# Substitutions in a minibinder against an alpha/beta fold hydrolase

The target is an alpha/beta fold hydrolase from Streptomycetaceae.

Target sequence: MPFITTKDGTEIFYKDWGSGQPIVFSHGWPLTADAWDPQLNFVADNGFRGIAHDRRGGGRSGQSWEGNNLDTYADDLASLVEALDLRDVILVGHSTGGGEVARYIGRHGTGRVAKAVLLSAIPPLMLKTGANPEGLPIEVFDGIRAGVA

Starting binder sequence: SEFEKVFEEADEALEEIEDFAKKEAGDDDDFEVDTEEETVNVGGGNLVFIRRKRFKLKGGPSLYVILAVAEDEDDDFFHEMIQMILYYIIKLTR

Predicted complex (target, then binder):
């Protein structure tokens, strides 16, 4: 079942891979659930149930010209979580999706939520403004590769 | 700066979660907040700021919140960063 229908009739596409404790991925603008495919594979291979959705107005989801704000995004997320009857959920949000996750918690509480992960990335254009004329402030990737490889 | 604005937006999202947690805690000796912060160098000048908070809610399960802010986005390193954070989360749920 690749879709759920919200109260206002908007169809929301989702992917649902694996089994176990659910992890729900909320993409940033202007991406889709497809941006999470590497992560969906990873969590499914590690005994989790990975779920990713297309935000309304994008991807395979319904095109609503109204309601493109964090309150509505959070309510769509709540509709998905409720329709799939998810419990003990880990919510993961990138950029716009991070705001969606935070707003979900504020509007809908934590009754179904075990953890929240807020991923905020800074585009290279923002890093060029005033702070870093060379575009590279610190050697960061060596630390991660050494730590997780 | 633009960098400061991204942190500010991330902090606002975290603040909304913290306000919810404080409201749920009420007047309870069981409420506590553990905060850990670190900065990870992911190579190529991309700095990732990680803030982890554990909110112990009254009579219920803990709420864990991880905020990660990257200074730069490169397709290869961005996905490696997300994978590292997911691995970290998986270890925390064990």
């Amino acid at each position: 079942m690749p879709f759920i229908t919200t109260k206002d009739g908007t169809e929301i596409f989702y992917k649902d891979w694996g089994s176990g404790q659910p992890i729900v991925f909320s993409h940033g603008w202007p991406l889709t659930a497809d941006a999470w495919d590497p992560q969906l594979n990873f969590v499914a291979d590690n005994g989790f149930r990975g779920i990713a959705h297309d935000r309304r107005g994008g991807g395979r989801s319904g095109q609503s010209w109204e309601g493109n704000n964090l309150d509505t995004y959070a309510d769509d997320l709540a509709s998905l979580v409720e329709a799939l009857d998810l419990r003990d959920v880990i919510l993961v949000g990138h950029s716009t999706g991070g705001g969606e996750v935070a707003r979900y918690i504020g509007r809908h509480g934590t009754g179904r939520v075990a953890k929240a992960v807020l991923l905020s990335a800074i585009p290279p254009l923002m890093l060029k403004t005033g702070a870093n004329p060379e575009g590279l402030p610190i050697e960061v990737f060596d630390g991660i590769r050494a730590g997780v490889a | 700066s633009e960098f400061e604005k991204v942190f500010e937006e991330a902090d606002e999202a975290l603040e909304e979660i913290e306000d919810f947690a404080k409201k749920e805690a009420g007047d309870d000796d069981d409420f506590e907040v553990d905060t850990e912060e670190e900065t990870v160098n992911v190579g190529g000048g991309n700095l990732v700021f990680i803030r982890r908070k554990r909110f112990k809610l009254k009579g219920g399960p803990s709420l864990y919140v991880i905020l990660a802010v990257a200074e730069d986005e490169d397709d290869d390193f961005f996905h490696e960063m997300i994978q590292m954070i997911l691995y970290y989360i998986i270890k925390l749920t064990r």

All structures and binding outcomes described here are computed predictions, and none comes from an experiment.

## 1. E2Q/V65W

Q: Is E2Q/V65W a neutral change relative to the starting design, the initial reference?

A: No, it is predicted to be very detrimental. In the reference, binder Glu2 rests against target Met126, while Val65, on the binder's third strand, only grazes target Ala116. The variant cannot be placed reliably on the target. Tryptophan may be too bulky for this strand position, though its effect cannot be separated from that of E2Q.

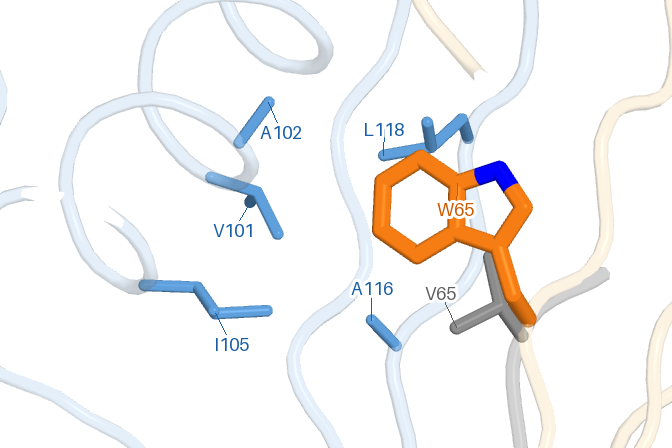
V65W is overlaid on the reference pose near target Val101, Ala102, Ile105, Ala116 and Leu118, with the old side chain gray, the new one orange and target residues blue. The close-ups each come from a single predicted structure, whose polar contacts are dashed; the description keeps to bonds found in a majority of the models.

## 2. F20P/V42F

Q: Is F20P/V42F worth making?

A: Probably not; binding is predicted to fall. Phe20, in the binder's first helix, lies against target Ile105, Gly109 and Thr110, whereas binder Val42 makes no lasting contact. No dependable binding mode emerges for the variant. Proline removes the aromatic ring and tends to break helices, which makes it the likelier cause.

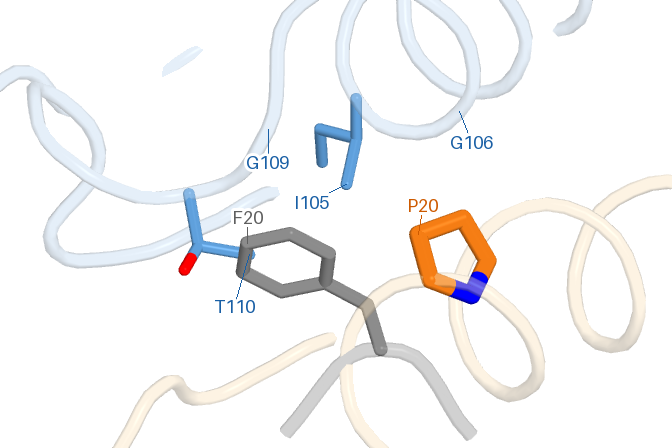
F20P is shown with target Ile105, Gly106, Gly109 and Thr110.

## 3. G43H/E71M/Q83L

Q: Imagine a binder that differs from the reference only by G43H/E71M/Q83L. How would its affinity compare?

A: Lower affinity is predicted. In the reference, the binder's loop residue Glu71 meets target Leu127, its second-helix Gln83 meets target Phe42, and its Gly43 has no consistent partner. Methionine and leucine might seem suited to those hydrophobic neighbors, but the variant's placement is uncertain, and the contacts do not explain the loss.

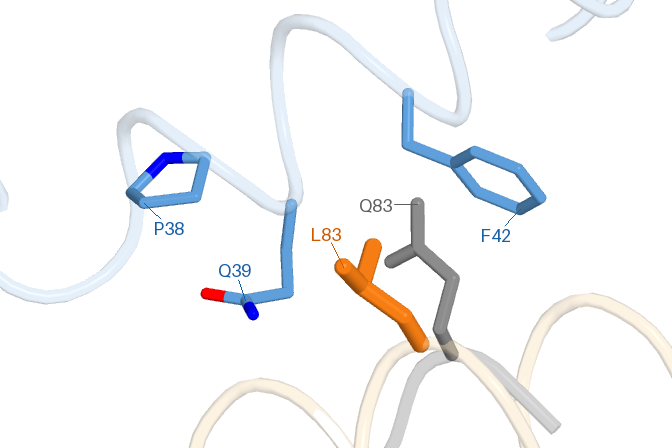
Q83L is shown with target Pro38, Gln39 and Phe42.

## 4. I66F

Q: Does the I66F variant retain, exceed or fall short of the reference's binding?

A: It is predicted to retain it, and the reference stays. Like isoleucine, binder Phe66 forms backbone hydrogen bonds with target Ala116 and Leu118 and leans on Val117. As the pose shifts, binder Ile17 reaches target Leu118, binder Leu67 trades target Leu118 for Ser120, and binder Ala70 loses its backbone bond to target Ile122. Strand pairing uses the main chain, which may be why another hydrophobic side chain is tolerated.

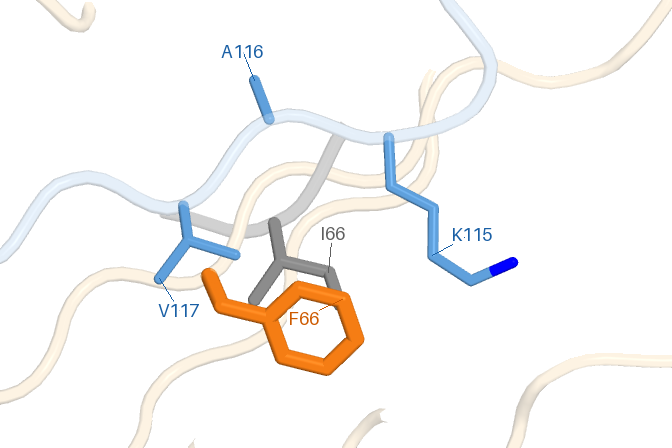
I66F is shown with target Lys115, Ala116 and Val117.

## 5. L14H/I89L/L92F

Q: Is the L14H/I89L/L92F variant a stronger binder than the reference, or a weaker one?

A: A weaker one, by prediction. Binder Ile89 sits against target Ile90 and Val117, but leucine there only brushes target Lys115 and Val117. Binder position 92 loses its faint contact with Lys115, and His14 skims target Leu118 as leucine did. The pose moves, bringing binder Met84 onto target Phe141. Looser packing at position 89 is a plausible cause, though it is not tested alone.

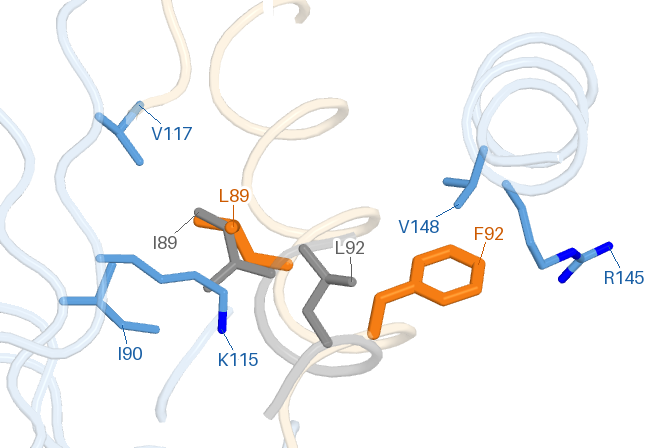
I89L/L92F is shown with target Ile90, Lys115, Val117, Arg145 and Val148.

## 6. L63A/L67A

Q: Does L63A/L67A impair binding?

A: Yes, binding is predicted to suffer. Both leucines belong to the binder's third strand, where Leu63 contacts target Thr110 and Leu67 contacts target Leu118. With alanines, no reliable complex is modelled. Alanine can still make backbone hydrogen bonds, so the strand probably needs side-chain bulk too, for packing or for its own stability.

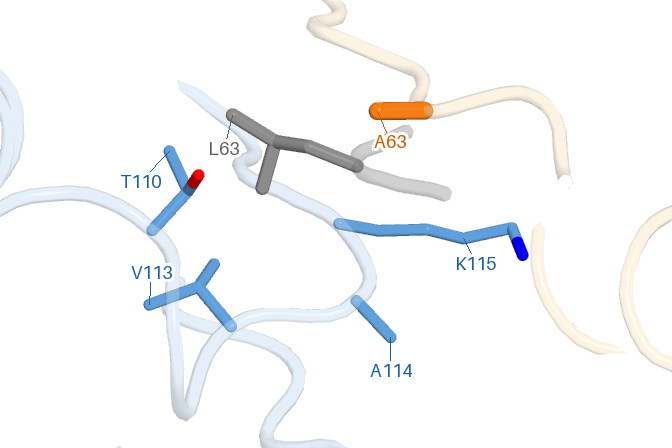
L63A is shown with target Thr110, Val113, Ala114 and Lys115.

## 7. F3S

Q: Is F3S neutral as far as binding goes?

A: Yes, it is predicted to be about neutral, and it is not carried forward. Phe3, near the start of the binder's first helix, rests on target Ile122. Serine keeps no stable contact, and the pose shifts. This aromatic contact appears dispensable in the current reference.

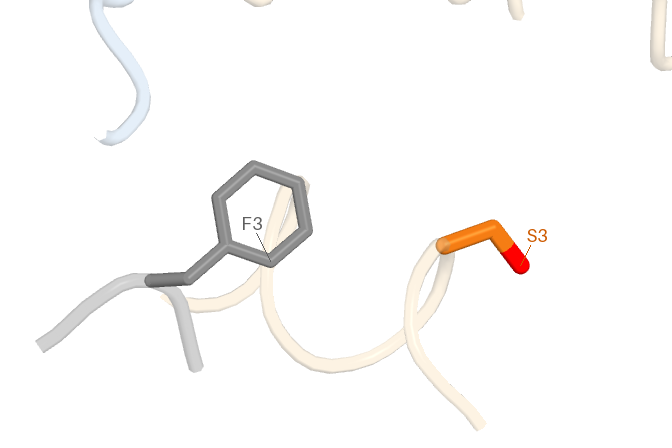
F3S is shown with the old binder overlaid on the new pose and no target residue near enough to draw.

## 8. E24D

Q: What about E24D for the binder? Is it worth it?

A: Probably, yes. A gain in binding is predicted, and the variant becomes the reference. Neither glutamate nor aspartate at this first-helix position holds a contact with the target. The side chain shortens while keeping its charge, and the pose shifts, but no direct contact explains the gain.

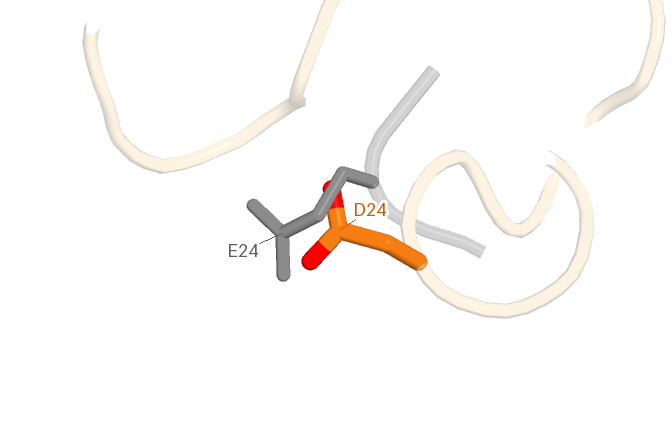
E24D is shown with no target residue near enough to draw.

## 9. A68D/L92F

Q: Suppose the reference, now carrying Asp24, is changed only by A68D/L92F. How would its affinity compare?

A: Much lower affinity is expected. Binder Ala68 pairs through its backbone with target Leu118 and Ser120, while binder Leu92 has no persistent contact. The variant finds no convincing pose. Aspartate favors strands poorly and would put a charge in hydrophobic surroundings, so it is the main suspect, although L92F may contribute.

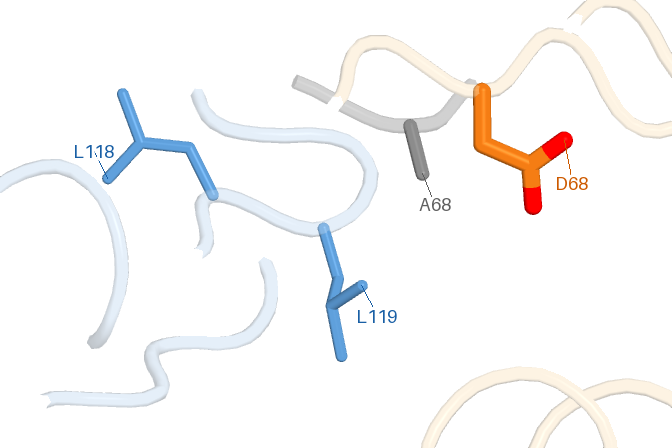
A68D is overlaid on the reference pose beside target Leu118 and Leu119.

## 10. D75F/Q83Y

Q: Does D75F/Q83Y match, exceed or fall short of the reference?

A: Its computed binding falls short. Binder Tyr83 keeps glutamine's contact with target Phe42, and in a shifted pose it also lies against target Pro38 and hydrogen bonds to its backbone. Position 75, in the same binder helix, engages the target neither before nor after. The added contacts do not explain the decline; an exposed phenylalanine at 75 might offset them.

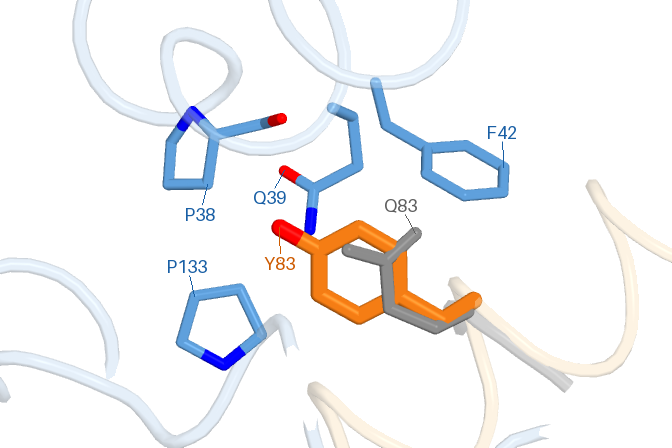
Q83Y is shown near target Pro38, Gln39, Phe42 and Pro133, with the old binder overlaid on the new pose.

## 11. E73Q/L86G

Q: Which better describes E73Q/L86G: stronger than the reference, or weaker?

A: Far weaker, according to the prediction. Leu86, in the binder's second helix, nestles among target Phe25, Gln39 and Phe42, whereas the binder's loop residue Glu73 hardly reaches target Ser120. The variant has no trustworthy placement. Glycine would vacate that largely aromatic site and loosen the helix, probably outweighing the milder loop substitution.

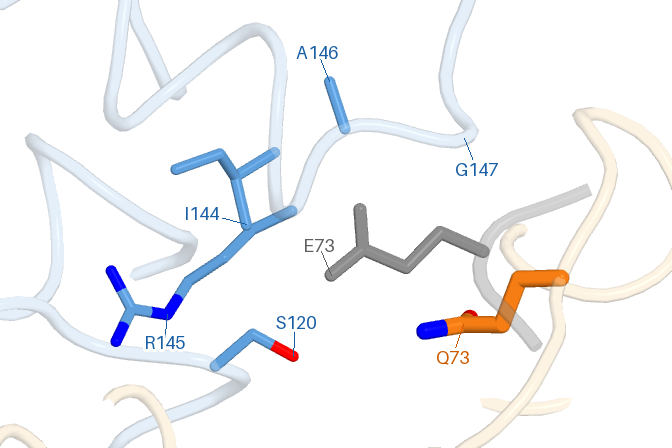
E73Q is overlaid on the reference pose near target Ser120, Ile144, Arg145, Ala146 and Gly147.

## 12. K5R/H79Q

Q: Does K5R/H79Q impair binding to the target?

A: No, it is predicted to improve binding, and both substitutions join the reference. His79, in the binder's second helix, touches target Pro38 and hydrogen bonds to target Gln39. Glutamine keeps only the hydrogen bond as the pose shifts. Binder position 5 has no regular partner as lysine or arginine. The flexible amide may suit Gln39 better, but neither substitution can be credited alone.

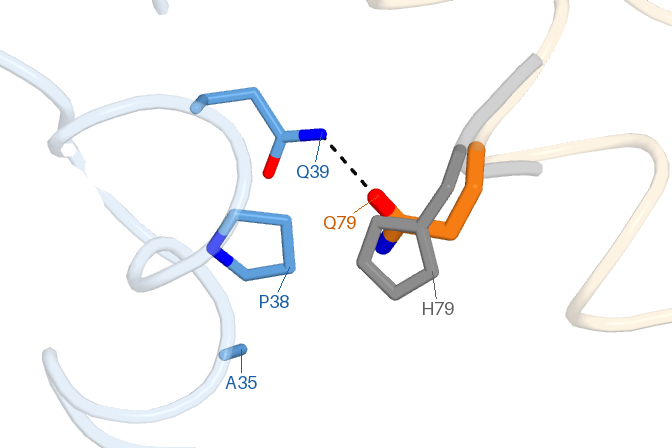
H79Q is shown near target Ala35, Pro38 and Gln39, with the old binder overlaid on the new pose.

## 13. Y64P/L92D

Q: Is Y64P/L92D a neutral change for binding?

A: No, it is predicted to be beneficial, and the variant becomes the reference. Binder Asp92 forms a salt bridge with target Lys115, where leucine had no lasting contact. Binder Pro64 preserves tyrosine's contact with Lys115 and its backbone bond to target Ala116, which is possible because proline's carbonyl still accepts hydrogen bonds. Binder Arg94 also gains contact with target Phe48. The charge pair is an appealing explanation, though proline may help by stiffening the backbone.

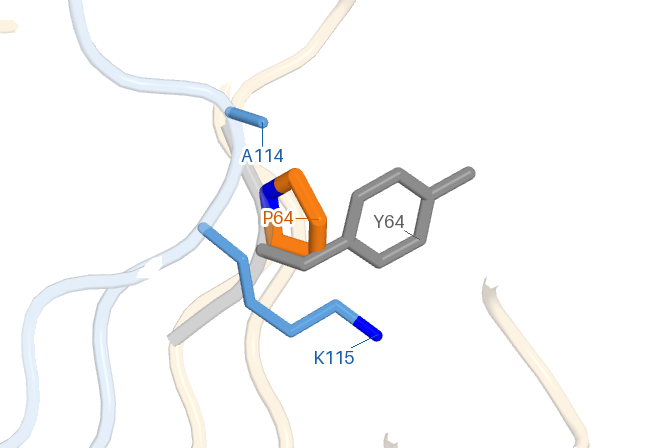
Y64P is shown with target Ala114 and Lys115.

## 14. L63Q

Q: Would L63Q be worth making?

A: Probably not; binding is predicted to fall sharply. In the reference, binder Leu63 makes only glancing contact with target Ile105, Thr110, Val113, Ala114 and Lys115, yet glutamine leaves the binder without a reliable pose. Together with L63A/L67A, this suggests that the position needs a sizeable nonpolar side chain, perhaps to support the binder's own fold as well as the interface.

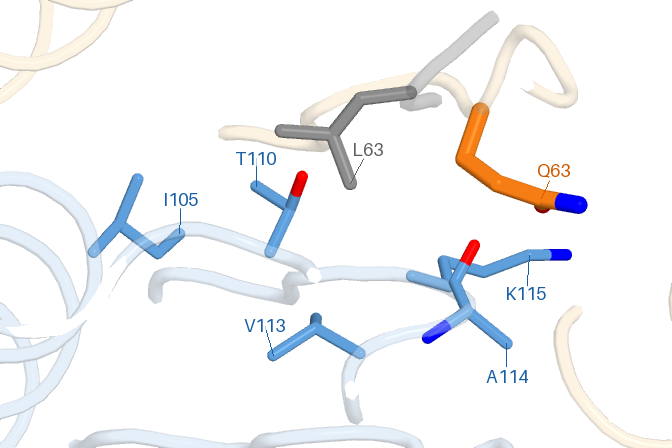
L63Q is overlaid on the reference pose among target Ile105, Thr110, Val113, Ala114 and Lys115.

## 15. I66A/A68E

Q: Picture the reference with only I66A/A68E added. How would its affinity compare?

A: Its predicted affinity is much lower. Binder Ile66 pairs with the backbone of target Ala116 and Leu118 and covers Val117, and binder Ala68 continues the pairing with Leu118 and Ser120. The variant cannot be positioned with confidence. As with A68D/L92F, an acid at 68 accompanies a large loss, but trimming the hydrophobic side chain at 66 could also be responsible.

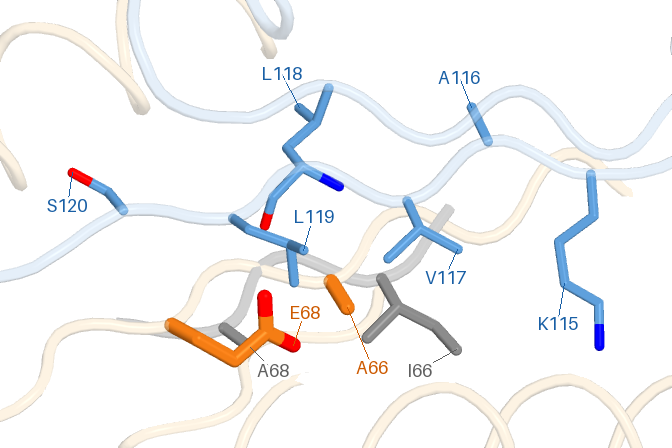
I66A/A68E is overlaid on the reference pose along target Lys115 through Ser120.

## 16. K23R/Y87E/T93S

Q: Does K23R/Y87E/T93S retain, exceed or fall short of the reference's binding?

A: It is predicted to exceed it, and the substitutions are kept. In the binder's first helix, Arg23 hydrogen bonds to the backbone of target Gly106, where lysine had no stable partner. In its second helix, Glu87 settles against target Phe42, which tyrosine only grazed, and Ser93 keeps threonine's contact with target Phe48. Binder Phe49 also meets target Phe141. Arginine's longer reach may help, but the gain belongs to the set.

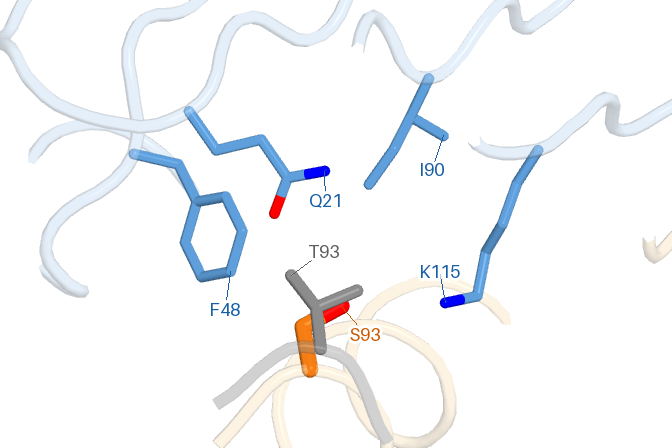
T93S is shown with target Gln21, Phe48, Ile90 and Lys115.

## The final design and what the predictions favor

The best design is variant 16, which carries K5R/K23R/E24D/Y64P/H79Q/Y87E/L92D/T93S and is predicted to bind far better than the start.

Final binder sequence: SEFERVFEEADEALEEIEDFAKRDAGDDDDFEVDTEEETVNVGGGNLVFIRRKRFKLKGGPSLPVILAVAEDEDDDFFQEMIQMILEYIIKDSR

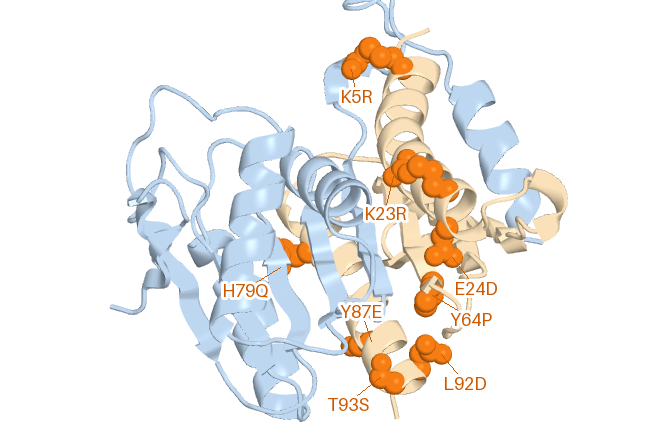
The final complex is shown with the target pale blue, the binder pale orange and the side chains that differ from the start as orange spheres.

The predictions favor a binder whose third strand pairs with the target, using the backbone at positions 64, 66, 68 and 70 to bond with target Ala116, Leu118, Ser120 and Ile122. Along that strand they favor leucine at 63, modest hydrophobic side chains at 65 and 67, isoleucine or phenylalanine at 66, and alanine at 68. Proline is accommodated at 64.

The binder's helices add hydrophobic packing: Ile17 and Phe20 near target Ile105, Leu86 against target Phe25 and Phe42, and Ile89 against target Ile90. Polar partners complete the modelled interface, with binder Glu16 and Asp92 pairing with target Arg103 and Lys115, and binder Arg23 and Gln79 bonding to target Gly106 and Gln39.

The clearest thing to avoid is a polar replacement such as glutamine for binder Leu63. On evidence from combined substitutions, the predictions also disfavor acids at 68, tryptophan at 65, trimming the strand's large hydrophobic side chains to alanine, and helix-breaking residues at 20 or 86.